The target is a bacterial nucleotidyltransferase domain-containing protein.

Target sequence: MNWKLFRPRRSAPRGRRSIPDRKPDSEKQMVSEDKINEAVRRIVEGFHPVRVILFGSHARGTADEMSDVDLLILHPLDGSMTRRQLTTAMDNALYGLSLPRDIVVMTPEEFESERDIPGTVARPAWLQGKVLYDCAA

Starting minibinder sequence: QEFDFADSDDYDEKMWRARNRFNRNVPDDSPTVKLMRELKRLFIEAYKQGNDPEFRKFYREMMSLLRRYQ

Co-folded model of the target and the binder:
């Protein structure tokens, strides 16, 4: 990671003419990695998911300060909670983190079935996502 | 079958964002949720069969239904 994108802090680094400069500030690649790591920790400890996948602009490296952190959580649905109830519980576990986010829950079976299909959330998570937690790892 | 994958990211984002809002706003046992589940099943099946006209039809029907909950 080249942190010295930190040149003198001005409105923009002068080394890039045609680029609006929001060139990545290392400690600030948009949303703090510490907050994302804490979100994953809370979800993993509270819910024991199969996998947590970061997708969307943060995974593509195109996020800005206003971008939501998109998290796809692979978790079984065994009838004790609906998808909506589980998603809400996971989102509530992130209270107080000041992390703009969007939580999506799928079963592992749904993910495998849909990951090649345009219009699904599974496809961008499969093609561009970063696996932040895997229970088998 | 002739799917247009060049614009796939745009399709993905529009659809999953709309479904996420729908899931937040519509009661689980409404007739609308039943219809959405059936449309999702049909559009997935059409894709797996390589039936592009049906896939695009069901995609549009899903988006039309979802727009009510934007």
């Amino acid at each position: 990671m080249n942190w010295k994108l930190f040149r003198p802090r001005r409105s923009a680094p002068r080394g890039r003419r045609s680029i609006p400069d929001r060139k990545p500030d290392s400690e600030k690649q948009m949303v703090s990695e510490d907050k994302i790591n804490e979100a994953v920790r809370r979800i993993v400890e509270g819910f024991h998911p199969v996998r947590v996948i970061l997708f969307g602009s943060h995974a593509r490296g195109t996020a800005d300060e206003m971008s939501d952190v998109d998290l796809l959580i692979l978790h079984p649905l065994d009838g004790s909670m609906t998808r909506r109830q589980l998603t809400t519980a996971m989102d509530n576990a992130l209270y107080g983190l000041s992390l703009p986010r969007d939580i999506v829950v799928m079963t592992p079976e749904e993910f495998e079935s849909e990951r090649d299909i345009p219009g699904t959330v599974a496809r961008p998570a499969w093609l561009q996502g970063k696996v932040l937690y895997d229970c088998a790892a | 079958q002739e799917f247009d994958f060049a614009d796939s990211d745009d399709y993905d984002e529009k659809m999953w964002r709309a479904r996420n809002r729908f899931n937040r706003n519509v009661p689980d046992d409404s007739p609308t949720v039943k219809l959405m589940r059936e449309l999702k099943r049909l559009f997935i099946e059409a894709y797996k069969q390589g039936n592009d006209p049906e896939f695009r039809k069901f995609y549009r029907e899903m988006m039309s239904l979802l727009r009510r909950y934007q």

All structures and outcomes here come from computer prediction, and none from an assay.

## Mutant 1: V26S+D28E

In terms of predicted binding, V26S+D28E improves on the starting design. Both substitutions lie in the loop after binder helix 1. Position 26 hydrogen-bonds to target R84 through its backbone, which serine does as valine did. E28 still rests against R84 but trades the aspartate's salt bridge for a hydrogen bond to target T82. Glutamate's extra reach may help, though neither substitution is tested alone. This mutant becomes the parent sequence, the best design so far and the base for further substitutions.

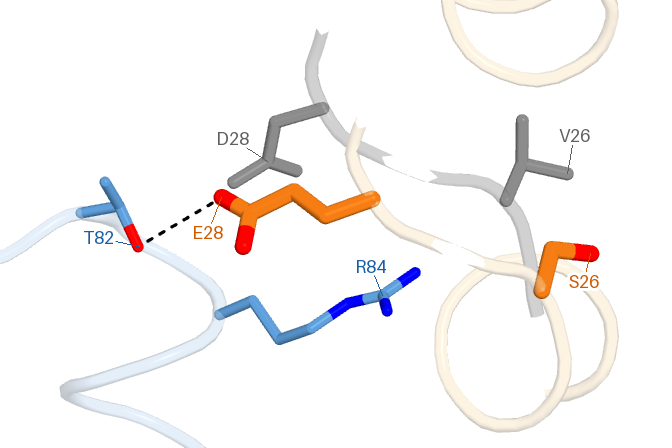
V26S+D28E beside target T82 and R84, with old side chains in gray, new ones in orange and target residues in blue. These views use one predicted model apiece and draw its polar contacts as dashes; a bond that most other predictions lack is treated as absent in the text.

## Mutant 2: E13L

E13L leaves predicted binding about level with the parent sequence. In binder helix 1, E13 forms a salt bridge with target R60, whereas leucine lies against target F55 and P124. The new hydrophobic contact may roughly repay the lost charge pair. The parent sequence stays.

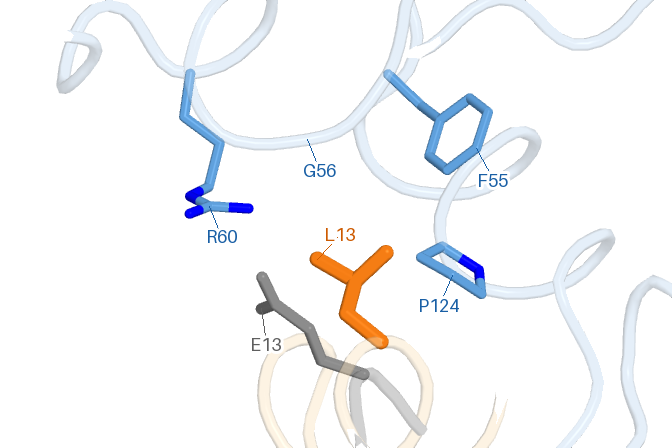
E13L with target F55, G56, R60 and P124.

## Mutant 3: N20H+K40R

If the binder takes on N20H+K40R, its engagement with the target will likely be preserved. N20, in helix 1, only grazes target D102, I103 and V104, and the larger histidine settles against D102. In helix 2, arginine keeps the positive charge of K40 and its salt bridge to target E114. The chemistry changes little, and the pair is not kept.

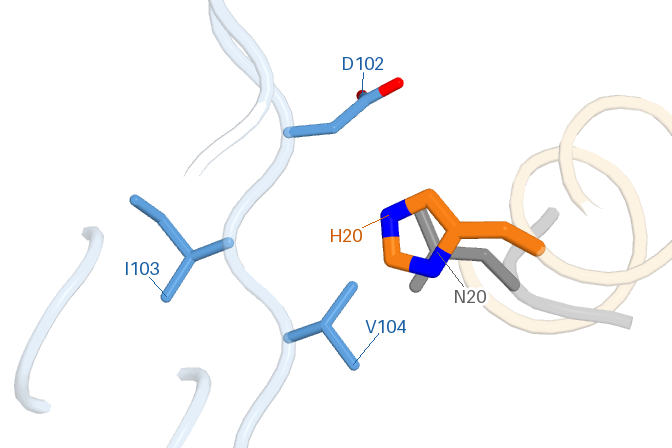
N20H near target D102, I103 and V104.

## Mutant 4: D12E

Relative to the parent sequence, D12E makes little difference to the modelled association. Both acids at this helix 1 position touch target P118, hydrogen-bond to the backbone of G119 and pair with R123. The longer side chain shifts some packing from target P124 to G119, so the site appears to accept either length. D12 stays.

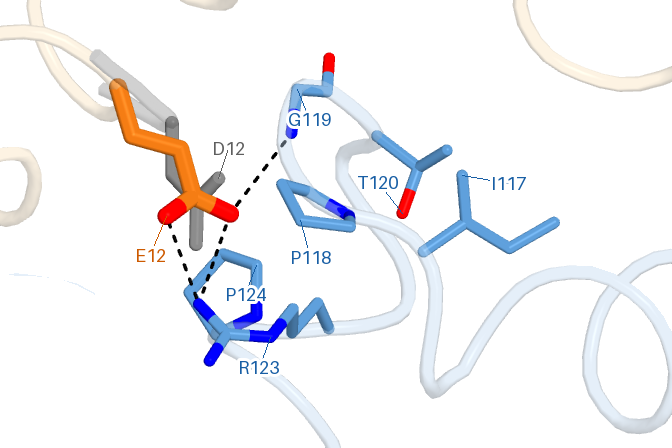
D12E with target I117, P118, G119, T120, R123 and P124.

## Mutant 5: I44L

The predicted effect of I44L is strongly unfavorable for binding. I44, in binder helix 2, sits against target E114 and I117, and with leucine the complex can no longer be placed reliably. The two residues match in size and are both hydrophobic, so isoleucine's branching next to the backbone may be what fits here. Without a dependable structure, that remains an inference. I44L is rejected.

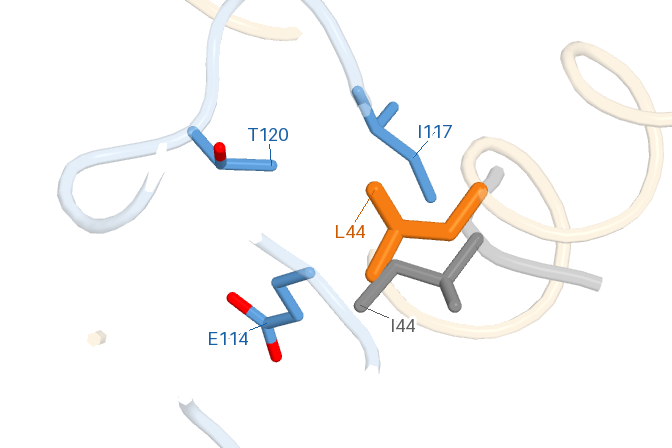
I44L beside target E114, I117 and T120.

## Mutant 6: R17E

For predicted binding, R17E is a large step backward. From binder helix 1, R17 forms salt bridges with D70 and D102, acidic residues on the target's strands. Glutamate holds no stable contact with the target. Reversing the charge removes the attraction and probably adds repulsion, so R17 is retained.

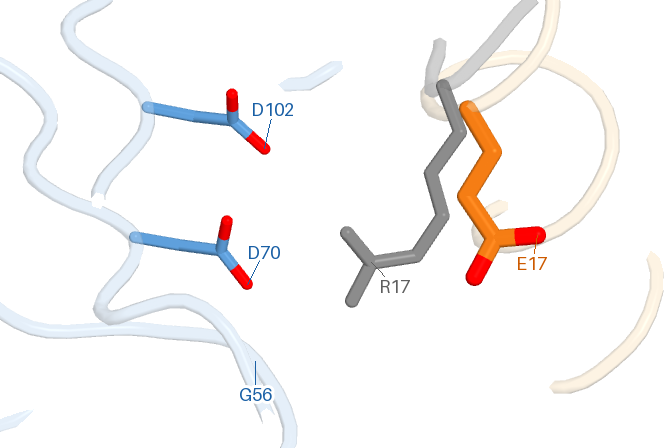
R17E with target G56, D70 and D102.

## Mutant 7: E13D+Y47M

E13D+Y47M is a severe computed regression from the parent sequence, with no trustworthy binding arrangement. E13D shortens the acid that reaches target R60. Y47M removes a helix 2 tyrosine that covers target I117 and P118 and hydrogen-bonds to the backbone of D116. Methionine has neither the ring nor the hydroxyl, which makes it a plausible cause, but the pair does not separate the two effects. Both are dropped.

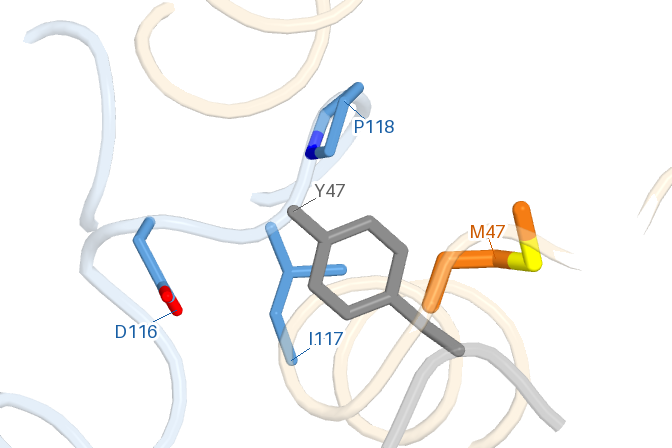
Y47M near target D116, I117 and P118, with the mutant laid onto the parent's pose.

## Mutant 8: D9E+E13D

With D9E+E13D, the binder will likely engage the target about as well as before. D13 loses the salt bridge to target R60, but E9, a turn earlier in helix 1, picks it up while keeping the hydrogen bond D9 made to target Q128. Tolerance of E13D here adds to the suspicion of Y47M in mutant 7, although E9 may be compensating. The parent sequence is unchanged.

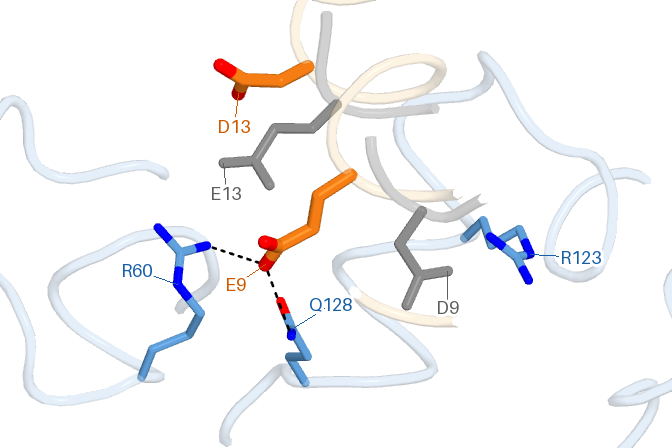
D9E+E13D with target R60, R123 and Q128.

## Mutant 9: E13Y+R17Y

Relative to the parent sequence, E13Y+R17Y greatly weakens the predicted association. These helix 1 substitutions remove the salt bridges to target R60, D70 and D102. In exchange, Y13 merely brushes target T120 and Y17 leans on V104. The binder shifts, and its D12 also loses the charge pair with target R123. Since position 13 tolerates leucine, losing R17 is the likelier cause, though the bulk of Y13 could contribute. The pair is discarded.

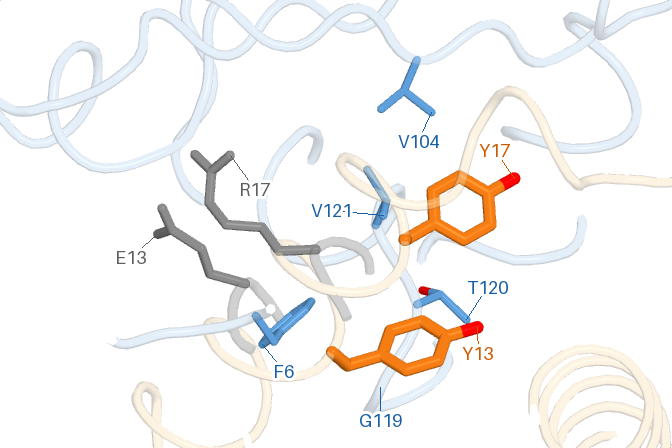
E13Y+R17Y with target F6, V104, G119, T120 and V121, the old binder laid onto the new pose.

## Mutant 10: F5G+A6E

F5G+A6E is predicted to be highly unfavorable for binding, and the binder's placement becomes uncertain. In its N-terminal loop, F5 lies against target P118, while A6 has only a glancing contact with R123. Glycine removes a ring well suited to packing on proline and makes the loop more flexible. That could explain the loss, but the added acid may share in it. Neither substitution is kept.

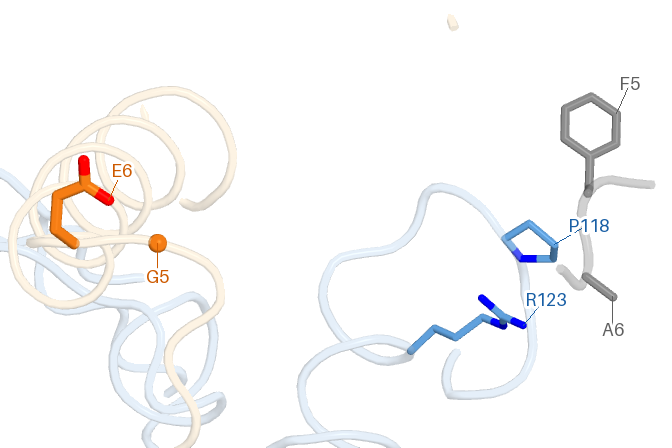
F5G+A6E near target P118 and R123, with the mutant laid onto the parent's pose.

## Mutant 11: A6L+I44L

In terms of modelled binding, A6L+I44L falls far behind the parent sequence. Again no reliable complex emerges. I44L alone already has this effect, presumably by disturbing the fit against target E114 and I117. A larger hydrophobic residue in the N-terminal loop does not rescue it, and little can be learned about A6L itself. The mutant is set aside.

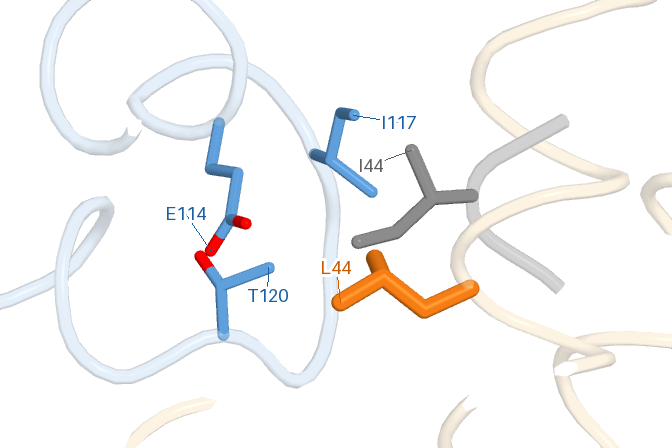
I44L with target E114, I117 and T120.

## Mutant 12: K40Y

K40Y is a predicted improvement on the parent sequence. The helix 2 lysine forms a salt bridge with target E114, while tyrosine both hydrogen-bonds to that glutamate and packs against it. Binder F55, in helix 3, also gains contact with target I117. A rigid ring with a polar tip seems to suit this site better than a flexible positive charge. K40Y is carried into the parent sequence.

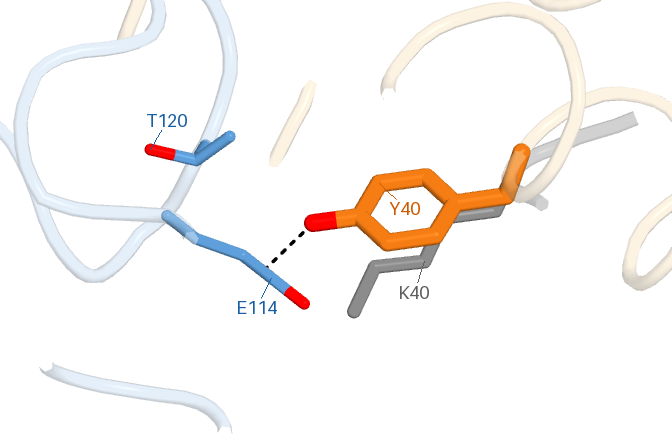
K40Y beside target E114 and T120.

## Mutant 13: Y40Q

If the binder takes on Y40Q, its engagement with the target will likely be badly impaired. Glutamine can form hydrogen bonds, yet it makes no lasting contact with target E114, and binder F55 loses its contact with target I117. Taken with the lysine and arginine results, this suggests that position 40 needs a real hold on E114, by ring and hydroxyl or by positive charge. Y40 remains.

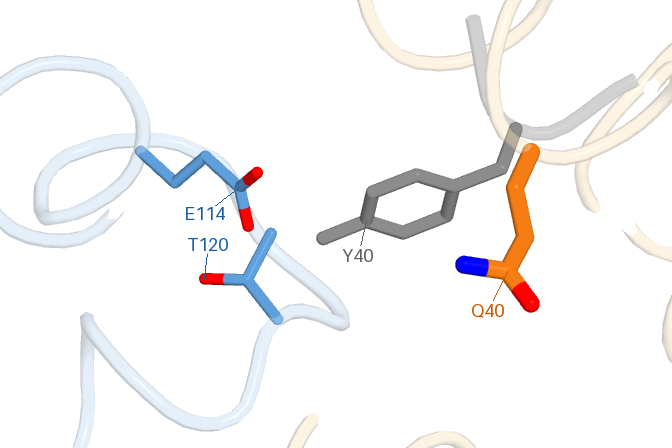
Y40Q with target E114 and T120.

## Mutant 14: M15Q+I44E

Relative to the parent sequence, M15Q+I44E sharply weakens the computed association and leaves no dependable pose. Both substitutions make a hydrophobic contact polar: M15 in helix 1 rests on target G119, and I44 on E114 and I117. E44 would also put a negative charge next to target E114. The sensitivity of position 44 makes it the likelier cause, though M15Q is not tested separately. The pair is rejected.

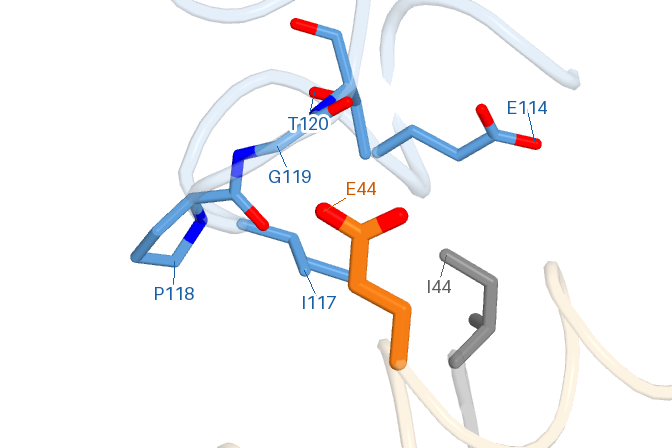
I44E near target E114, I117, P118, G119 and T120, with the mutant laid onto the parent's pose.

## Mutant 15: E28S+K48F

The expected effect of E28S+K48F on binding is neutral. In the current parent's model, loop residue E28 forms a salt bridge with target R84, and serine keeps only the packing. In helix 2, F48 replaces the lysine's hydrogen bond to target S113 with packing on S113 and I117. Either both changes are minor or they offset each other. Neither is carried forward.

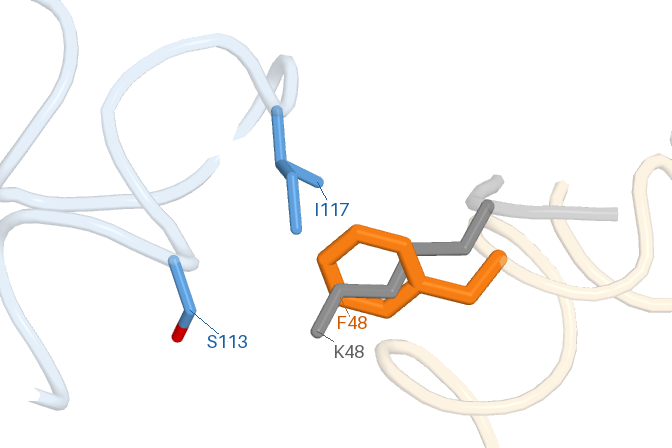
K48F with target S113 and I117.

## Mutant 16: D12Q+N23L

For predicted binding, D12Q+N23L is a step forward. In helix 1, Q12 gives up the salt bridge to target R123 but keeps the hydrogen bond to the G119 backbone and packs against P118 and G119. Nearby, binder W16 gains contact with target G119 and T120 while leaving D70, and binder A6 meets P118. L23 loses the asparagine's backbone hydrogen bond to target R84 and hardly reaches that residue.

A closer fit around the target's P118–T120 loop may explain the gain, although leucine's greater tendency to form helices could also contribute. Neither substitution can take sole credit, and both enter the parent sequence.

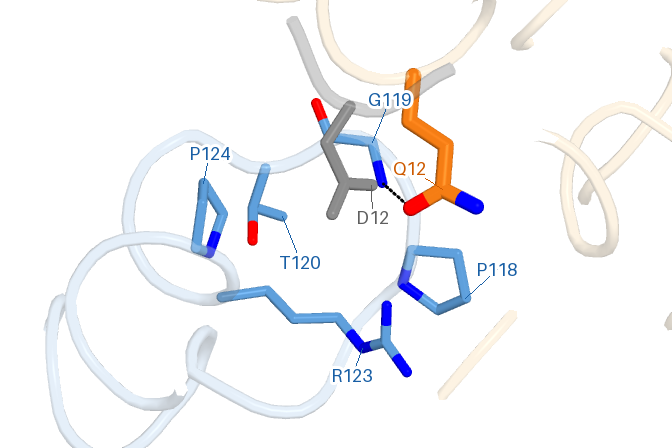
D12Q with target P118, G119, T120, R123 and P124.

## Mutant 17: R24Q+S26Q

R24Q+S26Q brings no appreciable change in computed binding. Position 24, late in helix 1, and position 26, in the following loop, both keep their backbone hydrogen bonds to target R84, which may explain their tolerance. Q24 adds packing on R84 and a hydrogen bond to target T88, while binder F5 and A6 lose touch with target P118. The parent sequence stands.

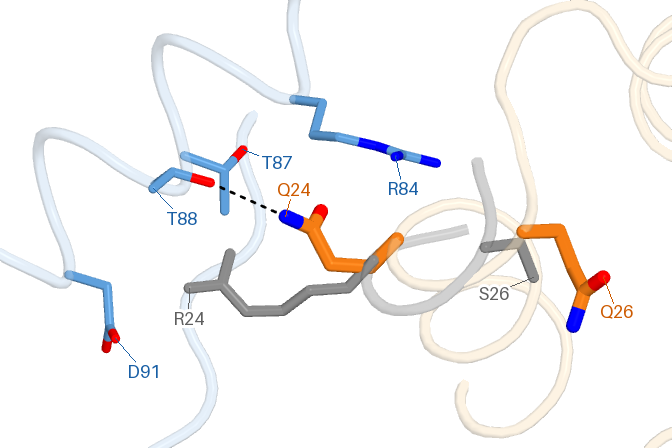
R24Q+S26Q with target R84, T87, T88 and D91.

## Mutant 18: R24K+E28D

If the binder takes on R24K+E28D, its engagement with the target will likely stay much the same. K24 keeps the backbone bond to target R84 and adds a salt bridge to D102 and a hydrogen bond to the I103 backbone. D28 exchanges the glutamate's hydrogen bond to target T82 and packing on R84 for a salt bridge with R84. These polar contacts appear largely interchangeable, and the pair is not adopted.

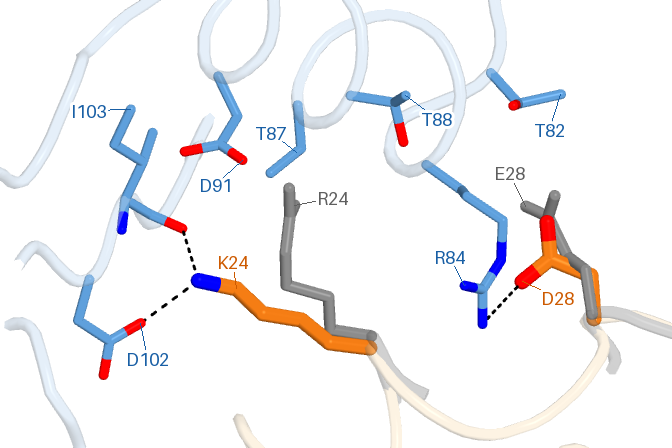
R24K+E28D with target T82, R84, T87, T88, D91, D102 and I103.

## Mutant 19: R17F+Y40R

Relative to the parent sequence, R17F+Y40R greatly weakens the modelled association. F17 packs against target F55, G56 and D70 but cannot replace the salt bridge to D70. R40 pairs with target E114 without the tyrosine's packing, and binder Q12 and M15 lose their packing on target G119. Arginine at position 40 was tolerated in mutant 3, so losing R17 is the stronger suspect, though giving up Y40 probably costs something too. The mutant is discarded.

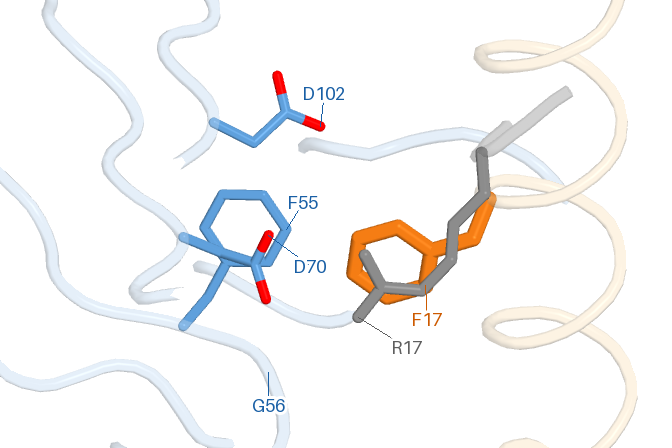
R17F with target F55, G56, D70 and D102.

## The best design

Mutant 16 is the best overall, with a confidently modelled interface and far better predicted binding than the starting design. It carries D12Q+N23L+V26S+D28E+K40Y.

Final sequence: QEFDFADSDDYQEKMWRARNRFLRNSPEDSPTVKLMRELYRLFIEAYKQGNDPEFRKFYREMMSLLRRYQ

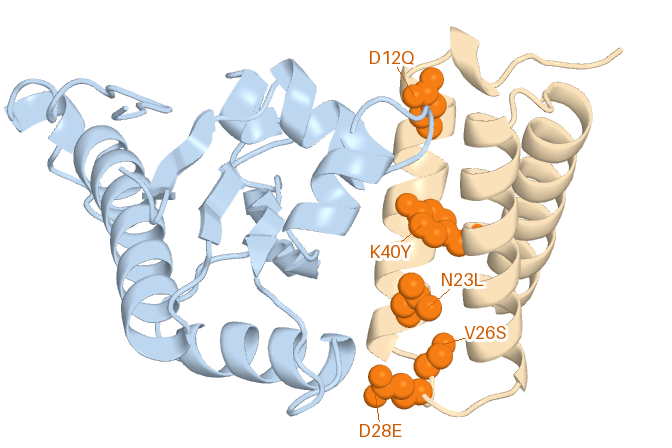
The whole final complex, with the target in pale blue, the binder in pale orange and side chains that differ from the start as orange spheres.

## What the target wants

The predictions favor a binder that closely surrounds the target's D116–T120 loop and the adjoining E114. On binder helix 2, that means isoleucine at 44 against E114 and I117, and tyrosine at 40 to both pack on and hydrogen-bond to E114. Binder F5, M15, W16, Y47 and F55 supply the surrounding hydrophobic surface, with Y47 also bonding to the target backbone. These are best retained, although none is tested alone. Position 12 favors a polar side chain that bonds to the backbone of target G119, and it need not be charged.

The predictions also favor arginine at binder position 17, facing target D70 and D102. Every mutant that replaces it fares far worse, even when an aromatic ring adds packing.

There is more freedom at binder positions 9, 13, 20 and 48, and at 24, 26 and 28 near target R84, where contacts can be exchanged with little predicted effect. The substitutions to avoid are an acid at 17, glutamine at 40 and even the conservative leucine at 44, along with combinations that strip the aromatic ring from 5 or 47.